The target was an isochorismatase-like domain-containing protein, with this sequence: MPKVKRALLLIDVQQAFLHPQWGPRNNPHAEEEMLFVLNEWRRLGWEVIHIRHRSLHPESIFHSSKEGFRFKEGFDPIPGETVLEKGVNSAFIGTGLEEHLSHLGITEVVIAGLTTPHCISTSARMSGNLGFTTFVLSDATAAFDLVDPEGRTLDATLVHDVSLATLHGEFATVVKTTDYVRALFPDNSGASLQCPLP

The starting design was a 71-residue minibinder: VDYDALSDADAVSFLYIDIRDELRRREEEALAEARANGNNPDYLREARKYSRESRILGKIYLRMQAEIAAR

A model of the two together, with the target as the first chain:
């Protein structure tokens, strides 16, 4: 069978999302999951692509002059890892990402980062539409509370779960991080992992 | 898992995943008990214990992978 070539796409893992303006967030361990999968990709020598949101508005927390622009602690790119900057929600618009993935022969895109309903959703939908086999790591992304048009607060977990539901089976396969990583090793182990899932 | 068939690096990853998944399961159970019991501080403290253990395990995982890569 053809060898699957994979890229990890880390989207918008930036200090800006620590700003109090966002309010409550779900998935308090999401960055731990992102770091785990990042380190698995690094030890396996697989392609890591960092997407960083950049606003051209000088007062934006995503402007390159602001602390919000910086990657979160532990997420600084290392030599050999690609960094692309975007000004809209899709990681594929204005970044050259599709061309980069195609040049490398990448057929599978694994997505983690922030936030579930916005940049993750938009990028996963576009990845799926472009023909990449797309995975979204459900516990390696997170959402914030949102206010609907009638002023009602929708809590972060609801926003997150619904956003993932709109992706799963249509644009991407939504899986937990450790479930995805376990599936990578059937050829290496000769045996299934034995730890039961909750 | 058949550890005889695994590289050391793969074995470290499997051990990390297995133990961390159990710690996360226990953390989730403690949080569920806290919610069922008025956010009881004893259950919240138990959940924080498992969360801390998971973070320490993550640091051990990173150190072991770095040591294997340096061999």
């Amino acid at each position: 069978m053809p060898k699957v070539k994979r890229a990890l796409l880390l989207i918008d893992v930036q200090q800006a999302f620590l700003h109090p303006q966002w309010g409550p967030r779900n998935n308090p361990h999401a960055e731990e999951e992102m770091l785990f999968v990042l380190n698995e990709w690094r030890r396996l020598g697989w392609e890591v692509i960092h997407i960083r949101h950049r606003s051209l508005h000088p007062e934006s927390i995503f402007h390159s002059s602001k602390e919000g622009f910086r990657f979160k602690e532990g997420f600084d790119p290392i030599p050999g890892e690609t960094v692309l900057e975007k000004g809209v929600n899709s990681a594929f618009i204005g970044t050259g990402l599709e061309e980069h993935l195609s040049h490398l022969g990448i057929t599978e895109v694994v997505i983690a980062g922030l936030t579930t309903p916005h940049c993750i959703s938009t990028s996963a939908r576009m990845s799926g539409n472009l023909g990449f086999t797309t995975f979204v790591l459900s516990d390696a992304t997170a959402a914030f509370d949102l206010v609907d048009p009638e002023g009602r607060t929708l809590d972060a977990t609801l926003v997150h779960d619904v956003s993932l539901a709109t992706l799963h089976g249509e644009f991407a396969t939504v899986v937990k991080t450790t479930d995805y990583v376990r599936a990578l090793f059937p050829d290496n182990s000769g045996a299934s992992l034995q730890c039961p899932l909750p | 898992v058949d550890y005889d068939a695994l590289s050391d690096a793969d074995a470290v990853s499997f051990l990390y995943i297995d133990i961390r998944d159990e710690l996360r399961r226990r953390e989730e159970e403690a949080l569920a008990e806290a919610r069922a019991n008025g956010n009881n501080p004893d259950y919240l403290r138990e959940a924080r214990k498992y969360s801390r253990e998971s973070r320490i395990l993550g640091k051990i995982y990173l150190r072991m992978q770095a040591e294997i890569a340096a061999r």

All the structures and outcomes here were predicted by computer, and none was measured in a lab.

The first trial made the edit I17→D in the binder's first helix, and the result was a far poorer predicted binder. I17 had nestled among the target's F36, T178, V181 and R182. With aspartate there, the binder could no longer be placed reliably on the target. Most likely, a short, charged side chain was a bad match for that largely nonpolar patch, since a carboxylate is costly to pull out of water. The starting design remained the parent sequence.

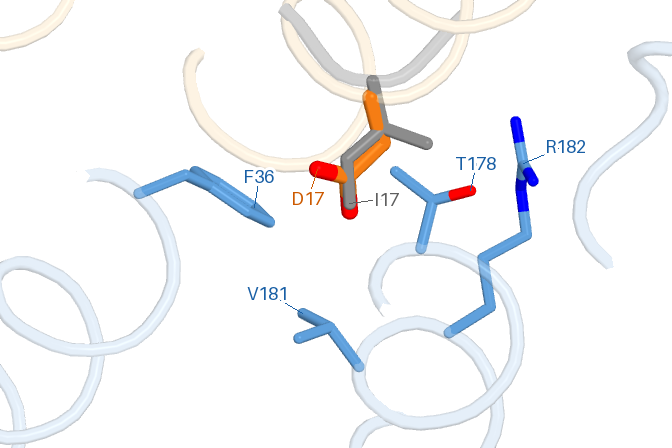
I17→D, laid onto the earlier design's pose, with the old side chain in gray, the new one in orange, and target residues F36, T178, V181 and R182 in blue. The close-ups each come from a single predicted structure, whose polar contacts are dashed; the text counts only contacts that most of the models share.

Trial 2, E33→M, farther along the same binder helix, scored about level with the parent sequence. Neither side chain kept up any contact with the target, so trading a charge for a nonpolar group apparently gave the interface nothing to respond to. The edit was not kept.

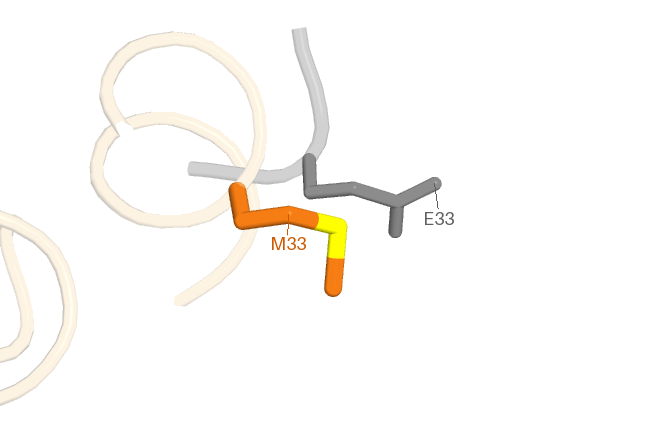
E33→M on the binder, with no target residue close enough to be drawn.

In trial 3, S13→V in the first helix was expected neither to help nor to hurt. The serine had formed hydrogen bonds with the target's E40 and R43. Valine, which has no hydroxyl, simply rested against E40. This suggested that a compact side chain could stand in for serine even without those bonds. The parent sequence kept S13.

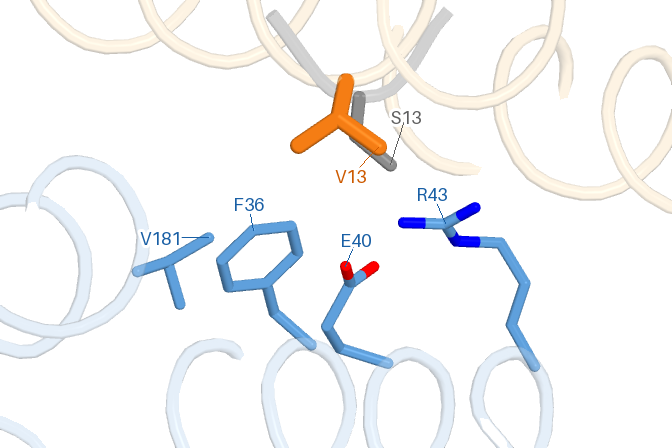
S13→V, shown with target residues F36, E40, R43 and V181.

Trial 4 moved to the second helix with Y61→F, which scored below the parent sequence. Both rings lay against the target's F36, but only tyrosine could also form a hydrogen bond to the target's E40. Because the two side chains differ by just a hydroxyl, that lost bond was the likeliest explanation, and tyrosine stayed.

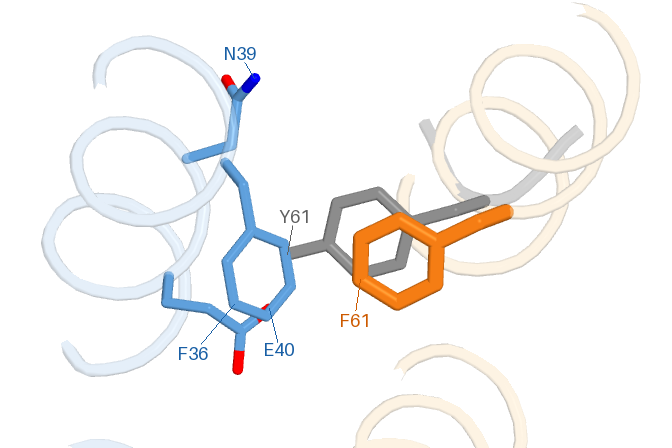
Y61→F beside the target's F36, N39 and E40.

A9→Y, in the first helix, was trial 5, and it gave a poorer predicted binder. Alanine had only grazed the target's R43. Tyrosine pressed against that arginine, and the binder shifted on the target. Perhaps the large ring could be accommodated only by disturbing the fit elsewhere, so that more contact at one spot did not make a better interface. The edit was dropped.

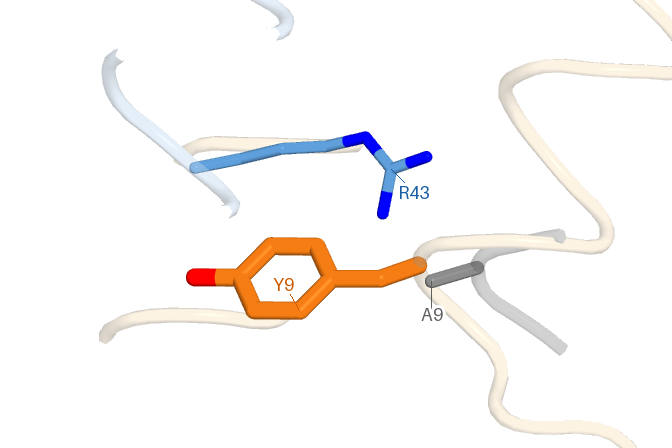
A9→Y next to target residue R43.

Trial 6 tried R25→V, also in the first helix, and the prediction hardly moved. Neither arginine nor valine engaged the target in any lasting way. Valine generally suits a helix less well than arginine does, but no clear cost showed here, and R25 was retained.

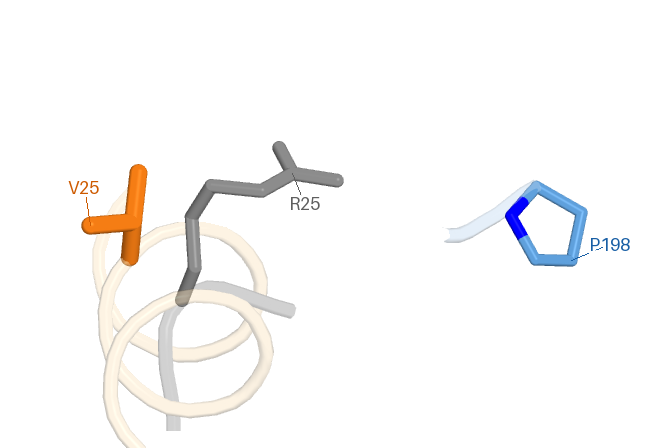
R25→V, drawn with the target's P198.

With I17→Y in the first helix, trial 7 scored far below the parent sequence. Where isoleucine had fitted against the target's F36, T178, V181 and R182, tyrosine left the binder without a dependable predicted placement, so there were no new contacts to trust. A plausible reading was that its broad, rigid ring and polar tip did not suit the space among those residues. The parent sequence was unchanged.

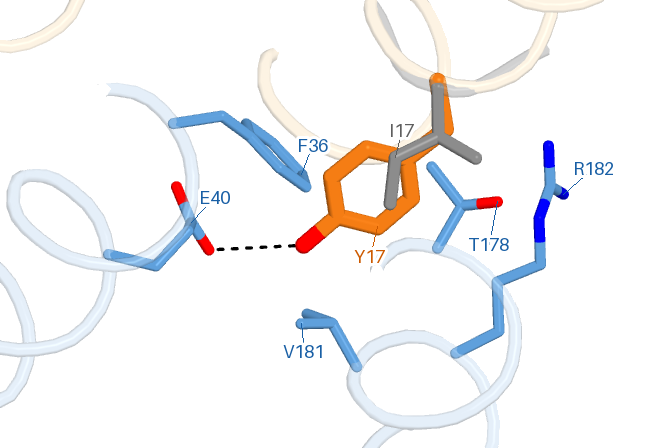
I17→Y among target residues F36, E40, T178, V181 and R182.

Trial 8, D21→S, one helical turn farther on, came out about even with the parent sequence. Aspartate had made a hydrogen bond to the target's T178 and a salt bridge to its R182, whereas serine merely brushed T178. Meanwhile the binder's R20 settled against the target's F36. That gain may have offset the loss, or the aspartate's bonds may have been worth little in competition with water. The edit was not carried forward.

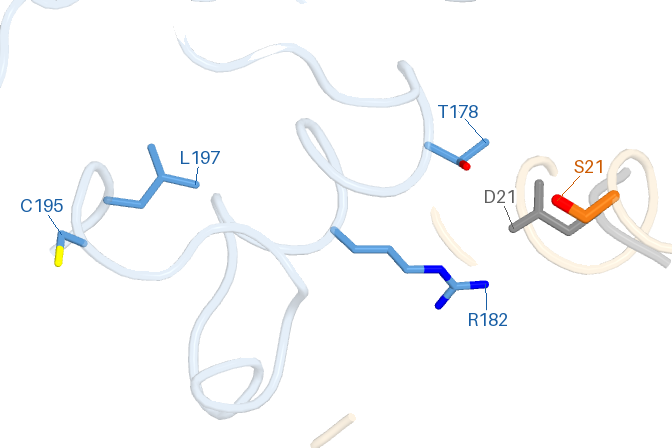
D21→S with the target's T178, R182, C195 and L197.

In trial 9, the edit was D2→N, in the loop at the binder's amino terminus, and it made no real difference to predicted binding. Aspartate had no stable partner on the target, and asparagine made only a glancing contact with the target's N188, presumably too light to matter. D2 stayed.

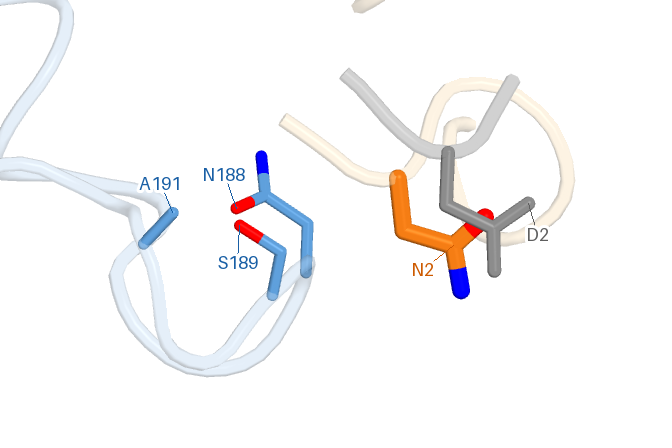
D2→N near target residues N188, S189 and A191.

Trial 10 made the edit I17→M in the first helix, and the result was a far better predicted binder. Methionine met the same target residues as isoleucine had, F36, T178, V181 and R182, and a backbone hydrogen bond to R182 appeared as well. Why should so similar a set of neighbors give so different an outcome? Isoleucine branches close to the backbone, while methionine is longer, unbranched and flexible. It may have molded itself to the patch and let the helix settle, without aspartate's charge or tyrosine's rigid bulk. This variant became the parent sequence.

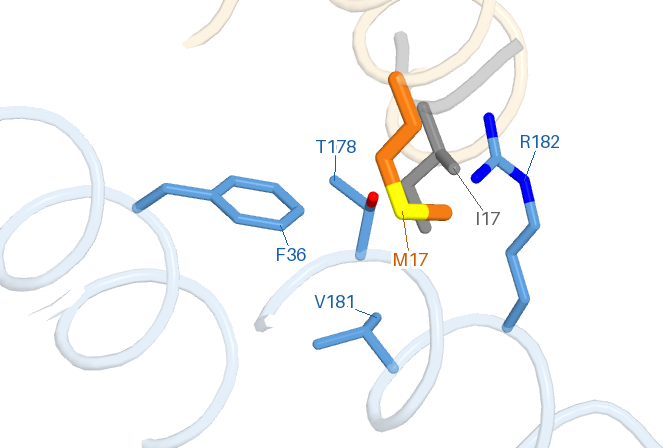
I17→M among the target's F36, T178, V181 and R182.

On that background, trial 11 tested F14→L in the first helix, which scored about the same. Phenylalanine had leaned on the target's R182 and F185. Leucine held on to F185 alone, and the binder's M17 now reached F185 too. An aromatic ring therefore seemed dispensable here, provided that nonpolar side chains still covered the target's ring. The parent sequence kept F14.

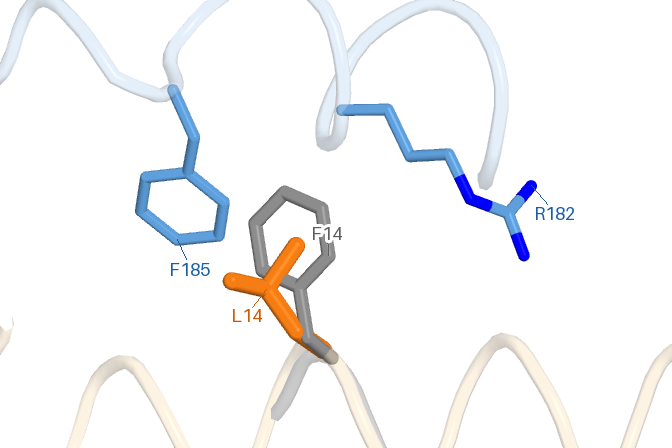
F14→L beside target residues R182 and F185.

Trial 12, G58→L in the second helix, scored above the parent sequence. Glycine, lacking a side chain, had made no consistent contact, whereas leucine reached the target's E32, L35 and F36. Other binder residues adjusted as well. R20 gained a salt bridge to the target's D139 and came to lie against T178, while D21 lost its packing against that threonine. Y61 added a hydrogen bond to the target's N39.

Leucine probably filled a vacant space over nonpolar target surface, and it may also have steadied the helix, since it favors that shape much more than glycine does. The trial could not separate these effects. L58 joined M17 in the parent sequence.

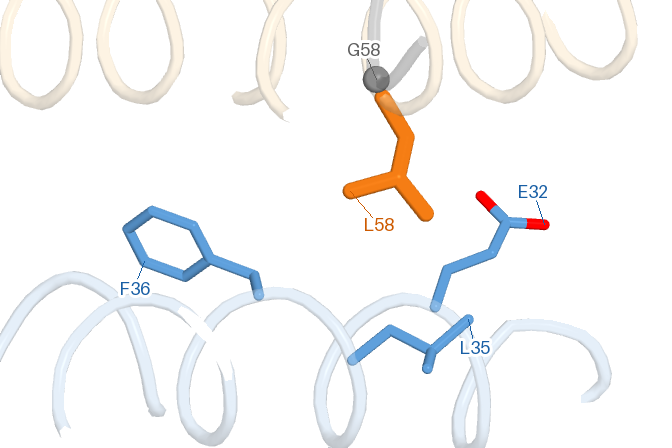
G58→L with the target's E32, L35 and F36.

A66→R, toward the end of the second helix, left predicted binding essentially where it was in trial 13. Alanine had no sustained contact with the target, and even the much longer arginine found none. The edit was set aside.

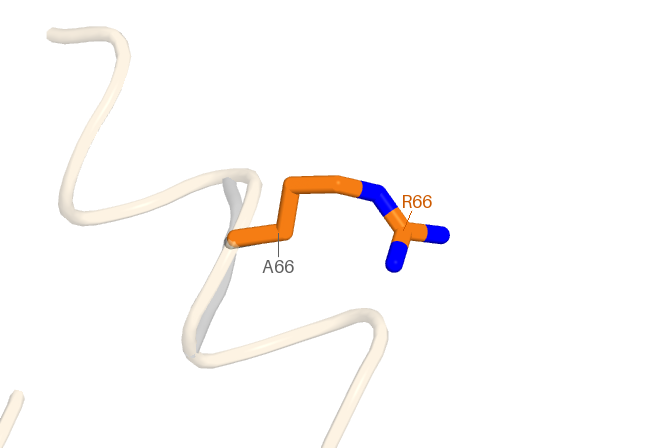
A66→R, with no target residue near enough to appear.

Trial 14 introduced R24→P into the first helix, an edit expected to hurt badly. Arginine had lain against the target's H29 and formed salt bridges with the target's E32 and E33. Proline kept none of this, and the binder moved. The binder's E27 lost its hydrogen bond to H29, and its R20 let go of the target's D139 and T178. New contacts, from binder V1 to target A191 and from binder Y16 to target E33, evidently did not compensate. Proline removed a positive charge facing an acidic patch, and it also lacks the backbone NH that a helix uses for hydrogen bonding, so either or both could have been responsible. R24 stayed.

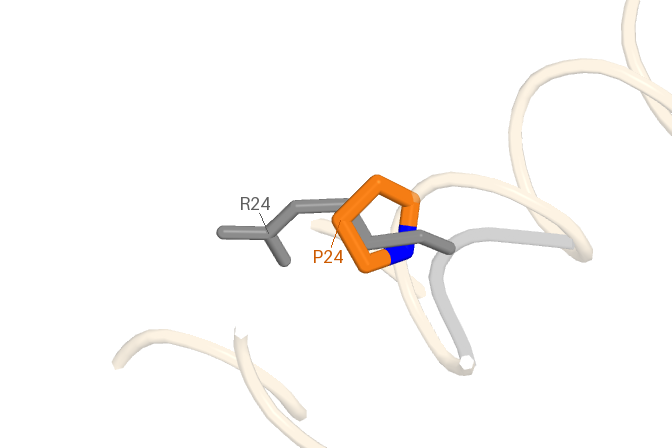
R24→P, with the old binder laid onto the new pose and no target residue close enough to be drawn.

In trial 15, S13→N in the first helix produced a far poorer predicted binder. Asparagine preserved serine's hydrogen bond to the target's E40 but not the one to R43. Farther along the binder, M17 lost its backbone hydrogen bond to the target's R182, and R20 lost its hold on the target's D139 and T178. The missing R43 bond was unlikely to be the whole story, because valine had given it up harmlessly, although in an earlier parent sequence. More probably, the longer polar side chain fitted awkwardly and nudged the helix. The edit was not kept.

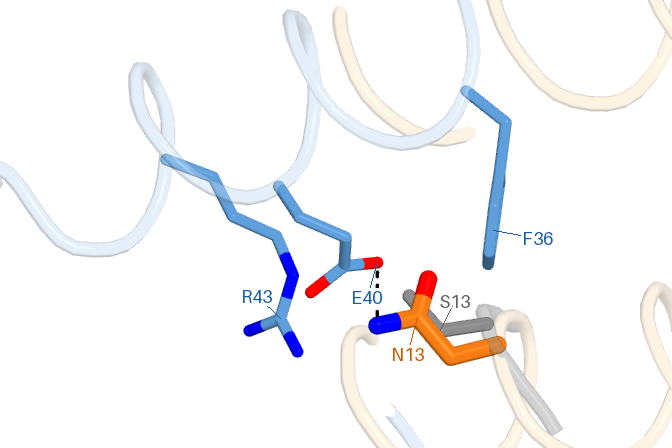
S13→N beside target residues F36, E40 and R43.

The best design overall carried I17→M and G58→L. It was a far better predicted binder than the starting design, with a confidently modelled interface, and this was its sequence: VDYDALSDADAVSFLYMDIRDELRRREEEALAEARANGNNPDYLREARKYSRESRILLKIYLRMQAEIAAR

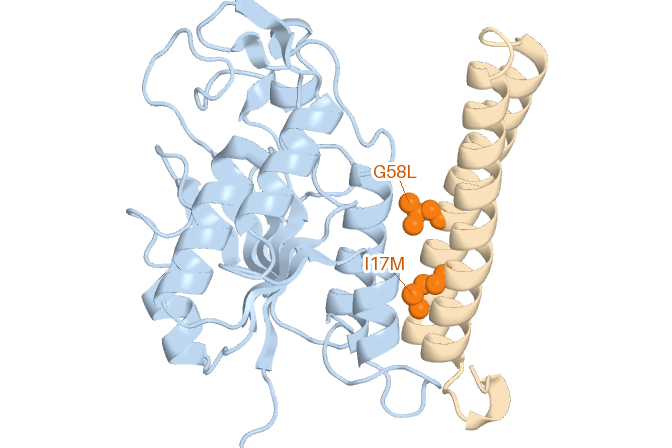
The whole final complex, with the target in pale blue, the binder in pale orange, and the side chains from I17→M and G58→L as orange spheres.

So what did this target want from a binder? The predictions favored a nonpolar center around the target's F36, approached from both binder helices. At binder position 17 they preferred flexible methionine, which also reached the target's T178, V181 and R182. At position 58 they preferred leucine over glycine, covering the target's L35 and F36, and at position 61 a tyrosine whose hydroxyl could bond to the target's E40. Position 14 accepted either phenylalanine or leucine against the target's F185.

Around that center, they favored a compact residue, serine or valine, at binder position 13, alanine over tyrosine at position 9, and an unbroken helix presenting R24 to the target's acidic E32 and E33. The binder's D10, D18 and R20 also met opposite charges on the target, although no edit tested them, while the salt bridge from D21 appeared optional. Edits at binder positions 2, 25, 33 and 66 changed little. What the predictions argued against most strongly was a negative charge or a bulky ring at position 17, asparagine at position 13, and proline at position 24.